# Reading a nanobody interface with a Neisseria DUF6984 protein

The target is a DUF6984 family protein from Neisseria, possibly one domain of it: MAHPRPLDEREQRLLAILTARIFPPYRHSNFRHCGLVLPLDDGGMGSLRFVCPDAAAEETGGILPVAEYQADDSDGIPVLATLYALSDGSLYEIGIWKADFQAVRDFPP

The starting binder is a nanobody: QVQLVESGGGLVQPGGSLRLSCAASGFTFRHYIMSWVRQAPGEGFEWVSSISLEGITFDGDSAKGRFTTSRDDAKNTLYLQMSNLQPEDTGVYYCATAIVDLTRGTRESWGQGTQVTVSS

Predicted complex (target, then binder):
């Protein structure tokens, strides 16, 4: 089992990039997180779930993509990061997807 | 309950055109990147193209200049318009996506594929 941990420096830069690219309908929203992530088992692509230690379990049907960012991996294959939030403004996940479905080699830059 | 169903494949002569469709259900289609992937006989999978949530397309080498990827979020459908098809394009074409799971994170989902055959 992976354990929650702080975002590392690359992940912090990726989050900053995504935050600067919030889609227009959400640009006035205050998105929140507790600085901790749980790395997800996604075949080495690097997706991250945001966690807060004191939060109650949350029932949601309102997971929304609020930003995206794309860059090429070191092998030239595109990688897309999508920032997901809950309807209450809590950050939920950074979904990372490599176009050929292989593990990411060097992303985020 | 996630389903991706490809259609529109068939037999076509070199230089011909086909339009593939992928009908999606069981998830909120407009929230996810969608991709086309193909497999030629006896070969591994080859990425063809992807389209982002905002409709930005990313084309693999095989697709550049010949194939156009689009999505219709109102119909939950992904499309691949193929033109100037050559025998090398023969294979099974799959649509695929990576779905955010509340308990597990990003997971791949694939359709069963549609056969494209380009021959004289």
């Amino acid at each position: 089992m992976a354990h929650p941990r702080p975002l590392d420096e690359r992940e912090q830069r990726l989050l900053a990039i995504l935050t600067a690219r919030i889609f227009p309908p959400y640009r006035h929203s205050n998105f929140r997180h507790c600085g901790l992530v749980l790395p997800l088992d996604d075949g080495g692509m690097g997706s991250l779930r945001f966690v807060c230690p004191d939060a109650a379990a949350e029932e949601t049907g309102g997971i929304l993509p609020v930003a995206e960012y794309q860059a090429d991996d070191s092998d030239g294959i595109p990688v897309l990061a999508t920032l997901y939030a809950l309807s209450d403004g809590s950050l939920y996940e950074i979904g990372i997807w490599k176009a050929d479905f292989q593990a990411v080699r060097d992303f985020p830059p | 309950q996630v389903q991706l169903v490809e259609s529109g494949g068939g037999l076509v002569q070199p230089g011909g055109s086909l339009r593939l469709s992928c009908a999606a259900s069981g998830f909120t289609f407009r929230h996810y990147i969608m991709s086309w992937v193909r497999q030629a006989p006896g070969e591994g999978f080859e990425w063809v193209s992807s389209i982002s949530l905002e409709g930005i397309t990313f084309d693999g080498d095989s697709a550049k200049g010949r194939f156009t990827t689009s999505r219709d979020d109102a119909k939950n459908t992904l499309y691949l318009q193929m033109s100037n098809l050559q025998p090398e394009d023969t294979g099974v074409y799959y649509c695929a996506t990576a779905i955010v799971d509340l308990t597990r994170g990003t997971r791949e989902s694939w359709g069963q594929g549609t056969q494209v055959t380009v021959s004289s």

The site spans several target strands and nearby loops. Binder CDR1 meets target P65, L80 and W97, CDR2 meets F23, E68 and Q70, and CDR3 reaches I63, Y84, Y92 and E93. The binder framework covers target P78, A99 and F101.

All structures and outcomes here are computed, not measured. Numbering is sequential along each chain. Each step alters the baseline, the best design so far.

## 1. T106I

Binder T106, in CDR3, hydrogen-bonds to target E93. Isoleucine is predicted to be tolerated, and the baseline stands. I106 makes no steady contact, so that bond appears dispensable.

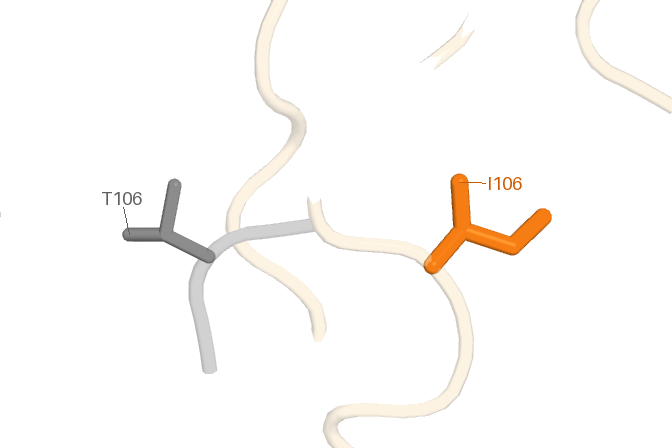
T106I, with the old side chain gray and the new one orange; target residues, blue in these close-ups, are too distant to appear. These views use one predicted model apiece and draw its polar contacts as dashes; the text follows the consensus of the predictions, so the two can differ.

## 2. T97F

Binder T97, at the base of CDR3, has no lasting contact with the target. The variant scores below the baseline and is dropped. It cannot be placed reliably on the target; perhaps the ring disturbs the loop's footing.

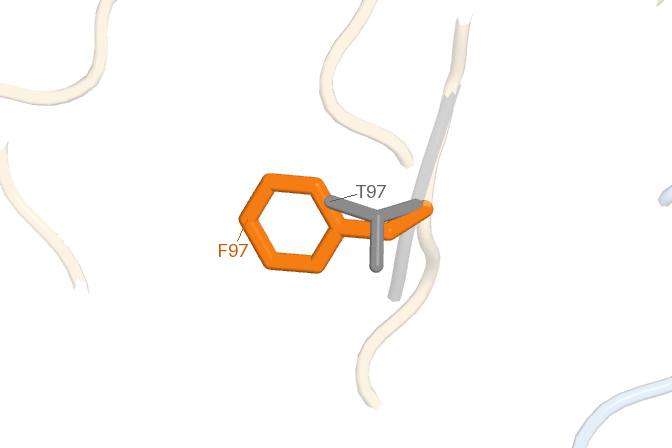
T97F, with no target residue near enough to draw.

## 3. L102R and T103S

In CDR3, L102 packs against target I63 and Y92 and bonds to Y92 through its backbone, while T103 makes no steady contact. Predicted affinity is higher, and both changes enter the baseline.

R102 keeps those contacts, reaches target E59 and hydrogen-bonds to the backbone of G61. S103 stays uninvolved. Arginine's greasy stem and charged tip plausibly suit a hydrophobic patch beside an acidic loop, though its effect is not isolated.

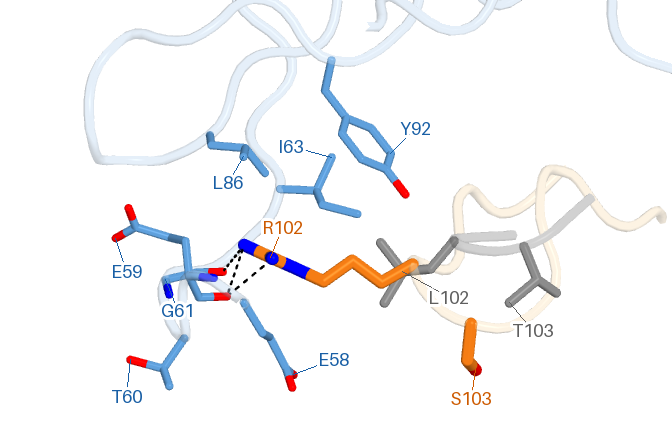
L102R and T103S with target E59, G61, I63, L86 and Y92.

## 4. H31V

H31, in CDR1, rests on target P65. Valine is predicted to be severely damaging and is rejected. The binding pose becomes uncertain, possibly because this short side chain cannot replace a ring lying against proline.

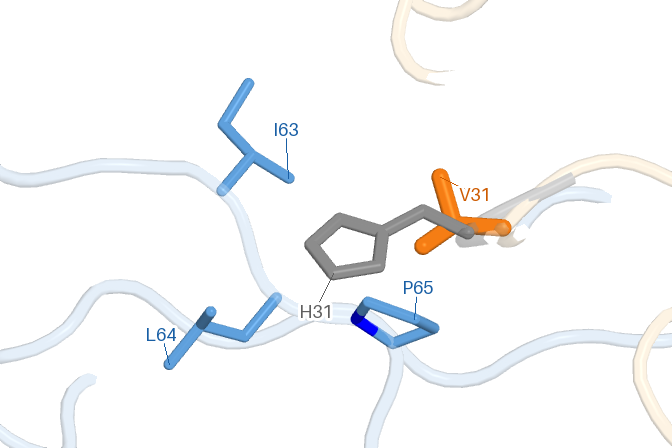
H31V beside target I63, L64 and P65.

## 5. E108I

E108, in CDR3, lies against target F101. Predicted affinity is about the same, so glutamate stays. I108 also packs on F101, suggesting that the contact needs side-chain carbon more than charge.

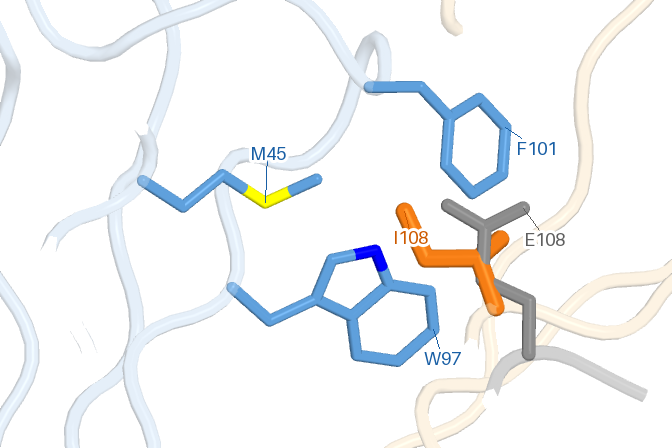
E108I with target M45, W97 and F101.

## 6. H31I and Y32L

These CDR1 neighbors touch target P65 and Y84, respectively. The pair scores level with the baseline and is not kept.

I31 contacts target I63, P65 and Y84, with a backbone hydrogen bond to Y84, whereas L32 only grazes Y84. Gains at one position may offset losses at the other. Histidine is evidently replaceable, at least in this combination.

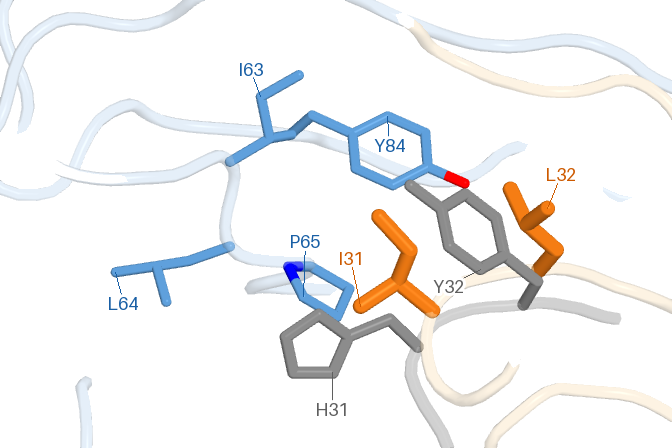
H31I and Y32L near target I63, P65 and Y84.

## 7. Y32N and G105E

Binder Y32 packs against target Y84, and G105, in CDR3, brushes target R49. Together the changes are predicted to be tolerated, leaving the baseline as it is.

N32 loses the Y84 contact, and E105 lands near the like charge of target D41. New backbone bonds, from binder D101 to target Y92 and binder S103 to target R49, may compensate.

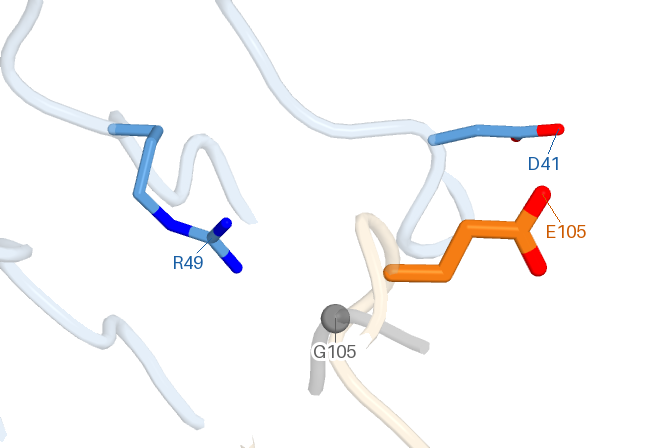
G105E with target D41 and R49.

## 8. H31T

Threonine replaces the binder histidine that covers target P65. This is predicted to impair binding, and H31 remains. No dependable pose emerges. Like valine, threonine may be too short to cover the proline.

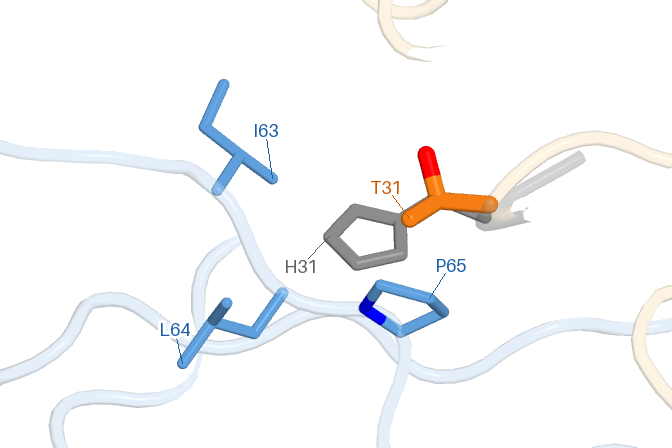
H31T next to target I63, L64 and P65.

## 9. H31K

Lysine now takes the place of that ring against target P65. Predicted affinity is lower, so the change is discarded. The pose is again unresolved. Length alone seems insufficient: a flexible, charged chain may pack less well than histidine or isoleucine.

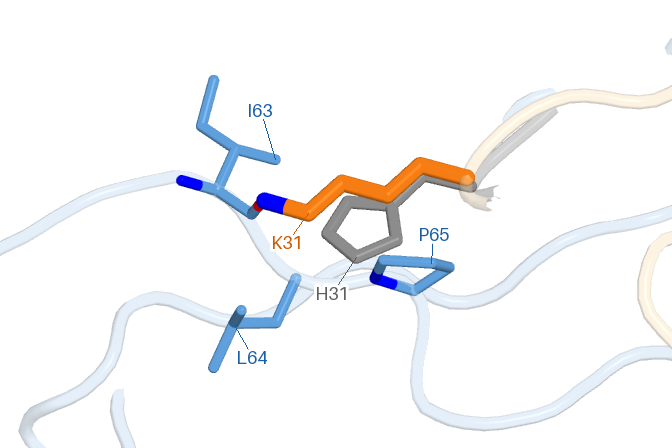
H31K alongside target I63, L64 and P65.

## 10. T97K

In the current baseline, binder T97 just grazes target W97. The lysine variant scores below it and is set aside, with no trustworthy pose. Both phenylalanine and lysine are larger than threonine, so space at the loop's base may be limited.

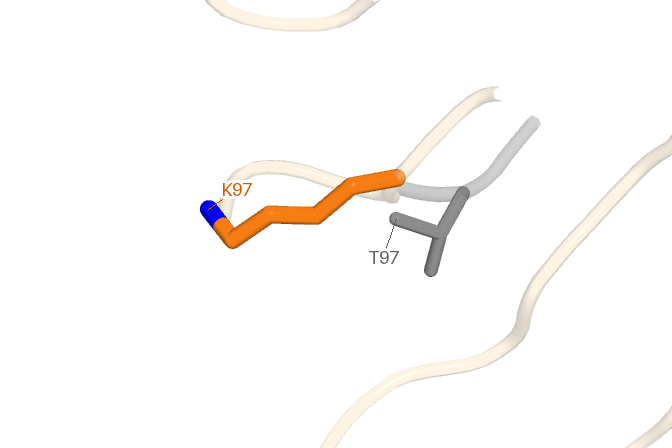
T97K, with no target residue within drawing range.

## 11. L53V

L53, in CDR2, packs against target F23 and P65. Valine is predicted to improve binding and joins the baseline.

V53 keeps P65, and its backbone hydrogen-bonds to target E68. Binder H31 also gains a bond to the backbone of target I63. A shorter side chain probably lets CDR2 settle closer.

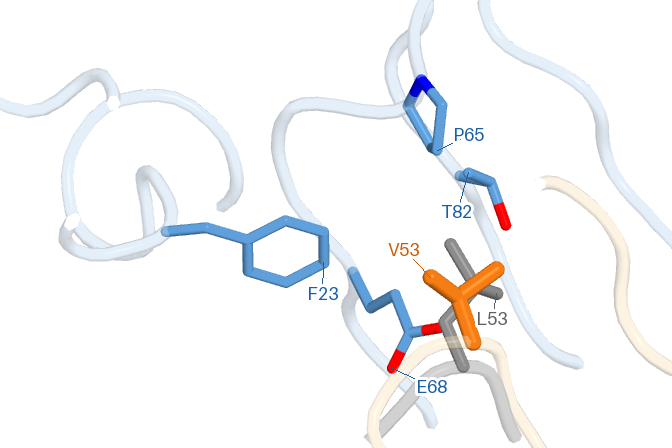
L53V with target F23, P65 and E68.

## 12. S35M and E54D

Binder S35, in CDR1, lightly touches target W97, and E54, in CDR2, lies on target F23. The combination is predicted to be damaging and is not carried forward.

M35 packs against W97 and D54 still meets F23, but binder S50 loses W97 and binder H31 loses a backbone bond to target Y84. Methionine may crowd its neighbors, or aspartate may sit poorly near target E68; this step cannot separate the two.

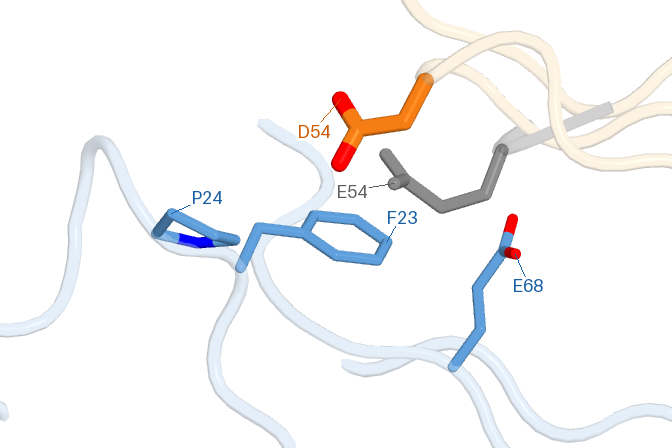
E54D with target F23, P24 and E68.

## 13. V100A and T106W

In CDR3, V100 nestles among target I63, Y84, Y92 and E93, while T106 currently has no steady partner. Predicted affinity is lower, and neither change is kept.

A100 only skims I63 and E93, and W106 reaches target D42. Lost packing against the two tyrosines is a likely cost, although tryptophan may share the blame.

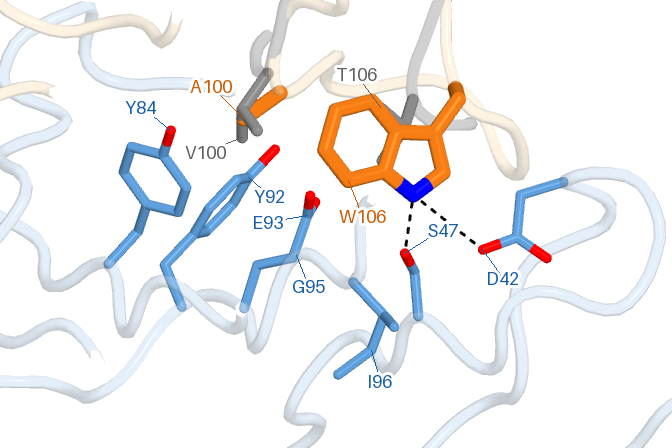
V100A and T106W among target D42, Y84, Y92 and E93.

## 14. E54G and A98I

Binder E54 contacts target F23, whereas A98, in CDR3, has no firm contact at this point. The pair scores above the baseline and replaces it.

The G54 backbone hydrogen-bonds to target E68, I98 brushes target W97, and binder V53 regains target F23. Glycine removes a negative charge near E68 and may let the backbone turn toward it, but isoleucine could also contribute.

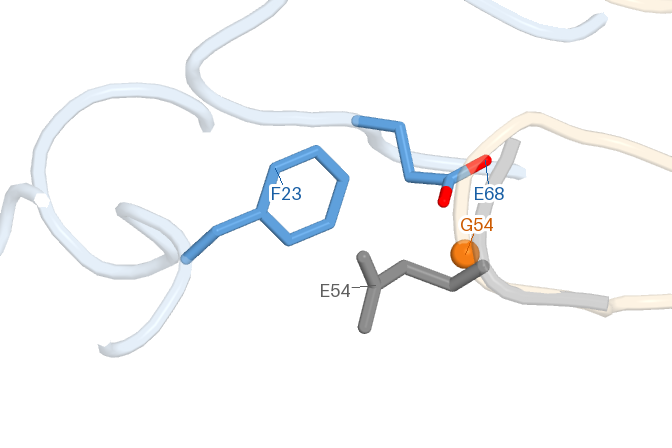
E54G with target F23 and E68.

## 15. V53L and R102L

Binder V53 touches target F23 and P65, and R102 touches target I63, L86 and Y92. Restoring both original leucines is predicted to impair binding sharply, so the baseline holds.

L53 keeps only P65, L102 misses L86, and the bond from binder G54 to target E68 disappears. The outcome agrees with steps 3 and 11, without showing which reversal costs more.

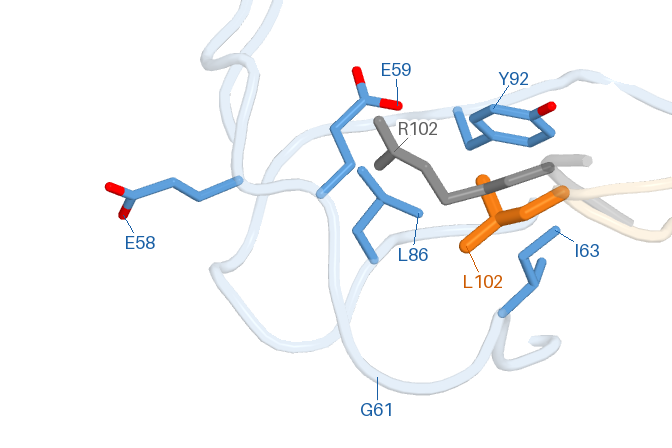
R102L with target E59, G61, I63, L86 and Y92.

## 16. V53A

Alanine replaces the binder valine lying against target F23 and P65. The change is predicted to be advantageous and is kept.

A53 gives up F23 but retains P65, and its backbone bonds to target E68. Binder I56, F58 and E108 pick up target Q70, P78 and F101, respectively, while binder I33 loses target L80. The trend from leucine to valine to alanine suggests that close backbone approach matters more here than bulk.

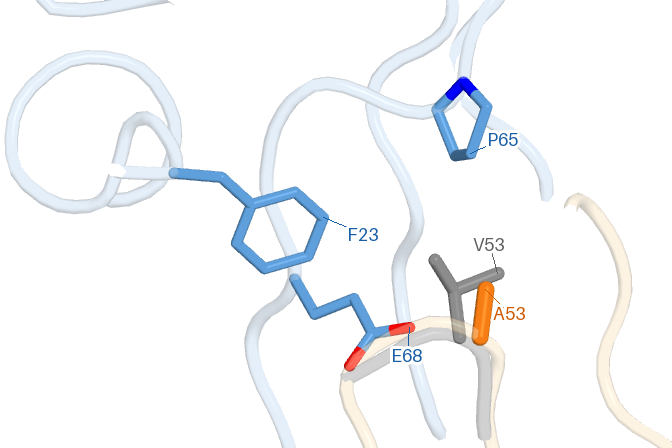
V53A with target F23, P65 and E68.

## The resulting design

The best design carries V53A (originally leucine), E54G, A98I, L102R and T103S. It scores far above the start, and its interface is predicted with confidence.

Its sequence is: QVQLVESGGGLVQPGGSLRLSCAASGFTFRHYIMSWVRQAPGEGFEWVSSISAGGITFDGDSAKGRFTTSRDDAKNTLYLQMSNLQPEDTGVYYCATIIVDRSRGTRESWGQGTQVTVSS

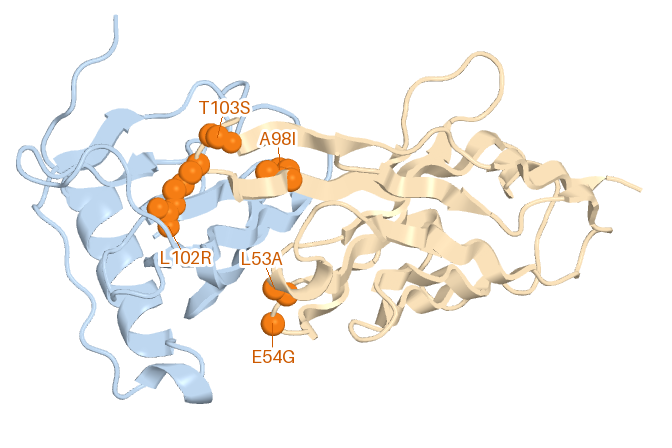
The final complex, with the target pale blue, the binder pale orange and side chains that differ from the start as orange spheres.

## What the target wants

The predictions favor a compact CDR2 around target E68, with binder S52 hydrogen-bonding to it and small residues at 53 and 54 offering their backbones. In CDR3, they favor valine at 100 against target Y84 and Y92, and arginine at 102 spanning target I63, L86 and Y92 to reach the E59–G61 loop. Support for positions 54, 100 and 102 comes from paired changes.

Binder H31 covers target P65, with isoleucine tolerated alongside Y32L. Hydrophobic binder residues I33, W47, F58, I98 and W110 cover the surface running from target P78 through W97 to F101. Binder positions 32, 106 and 108 appear more forgiving.

The predictions argue against valine, threonine or lysine at binder position 31, large side chains at 97, leucine at 53 and, less certainly, an acidic residue at 54.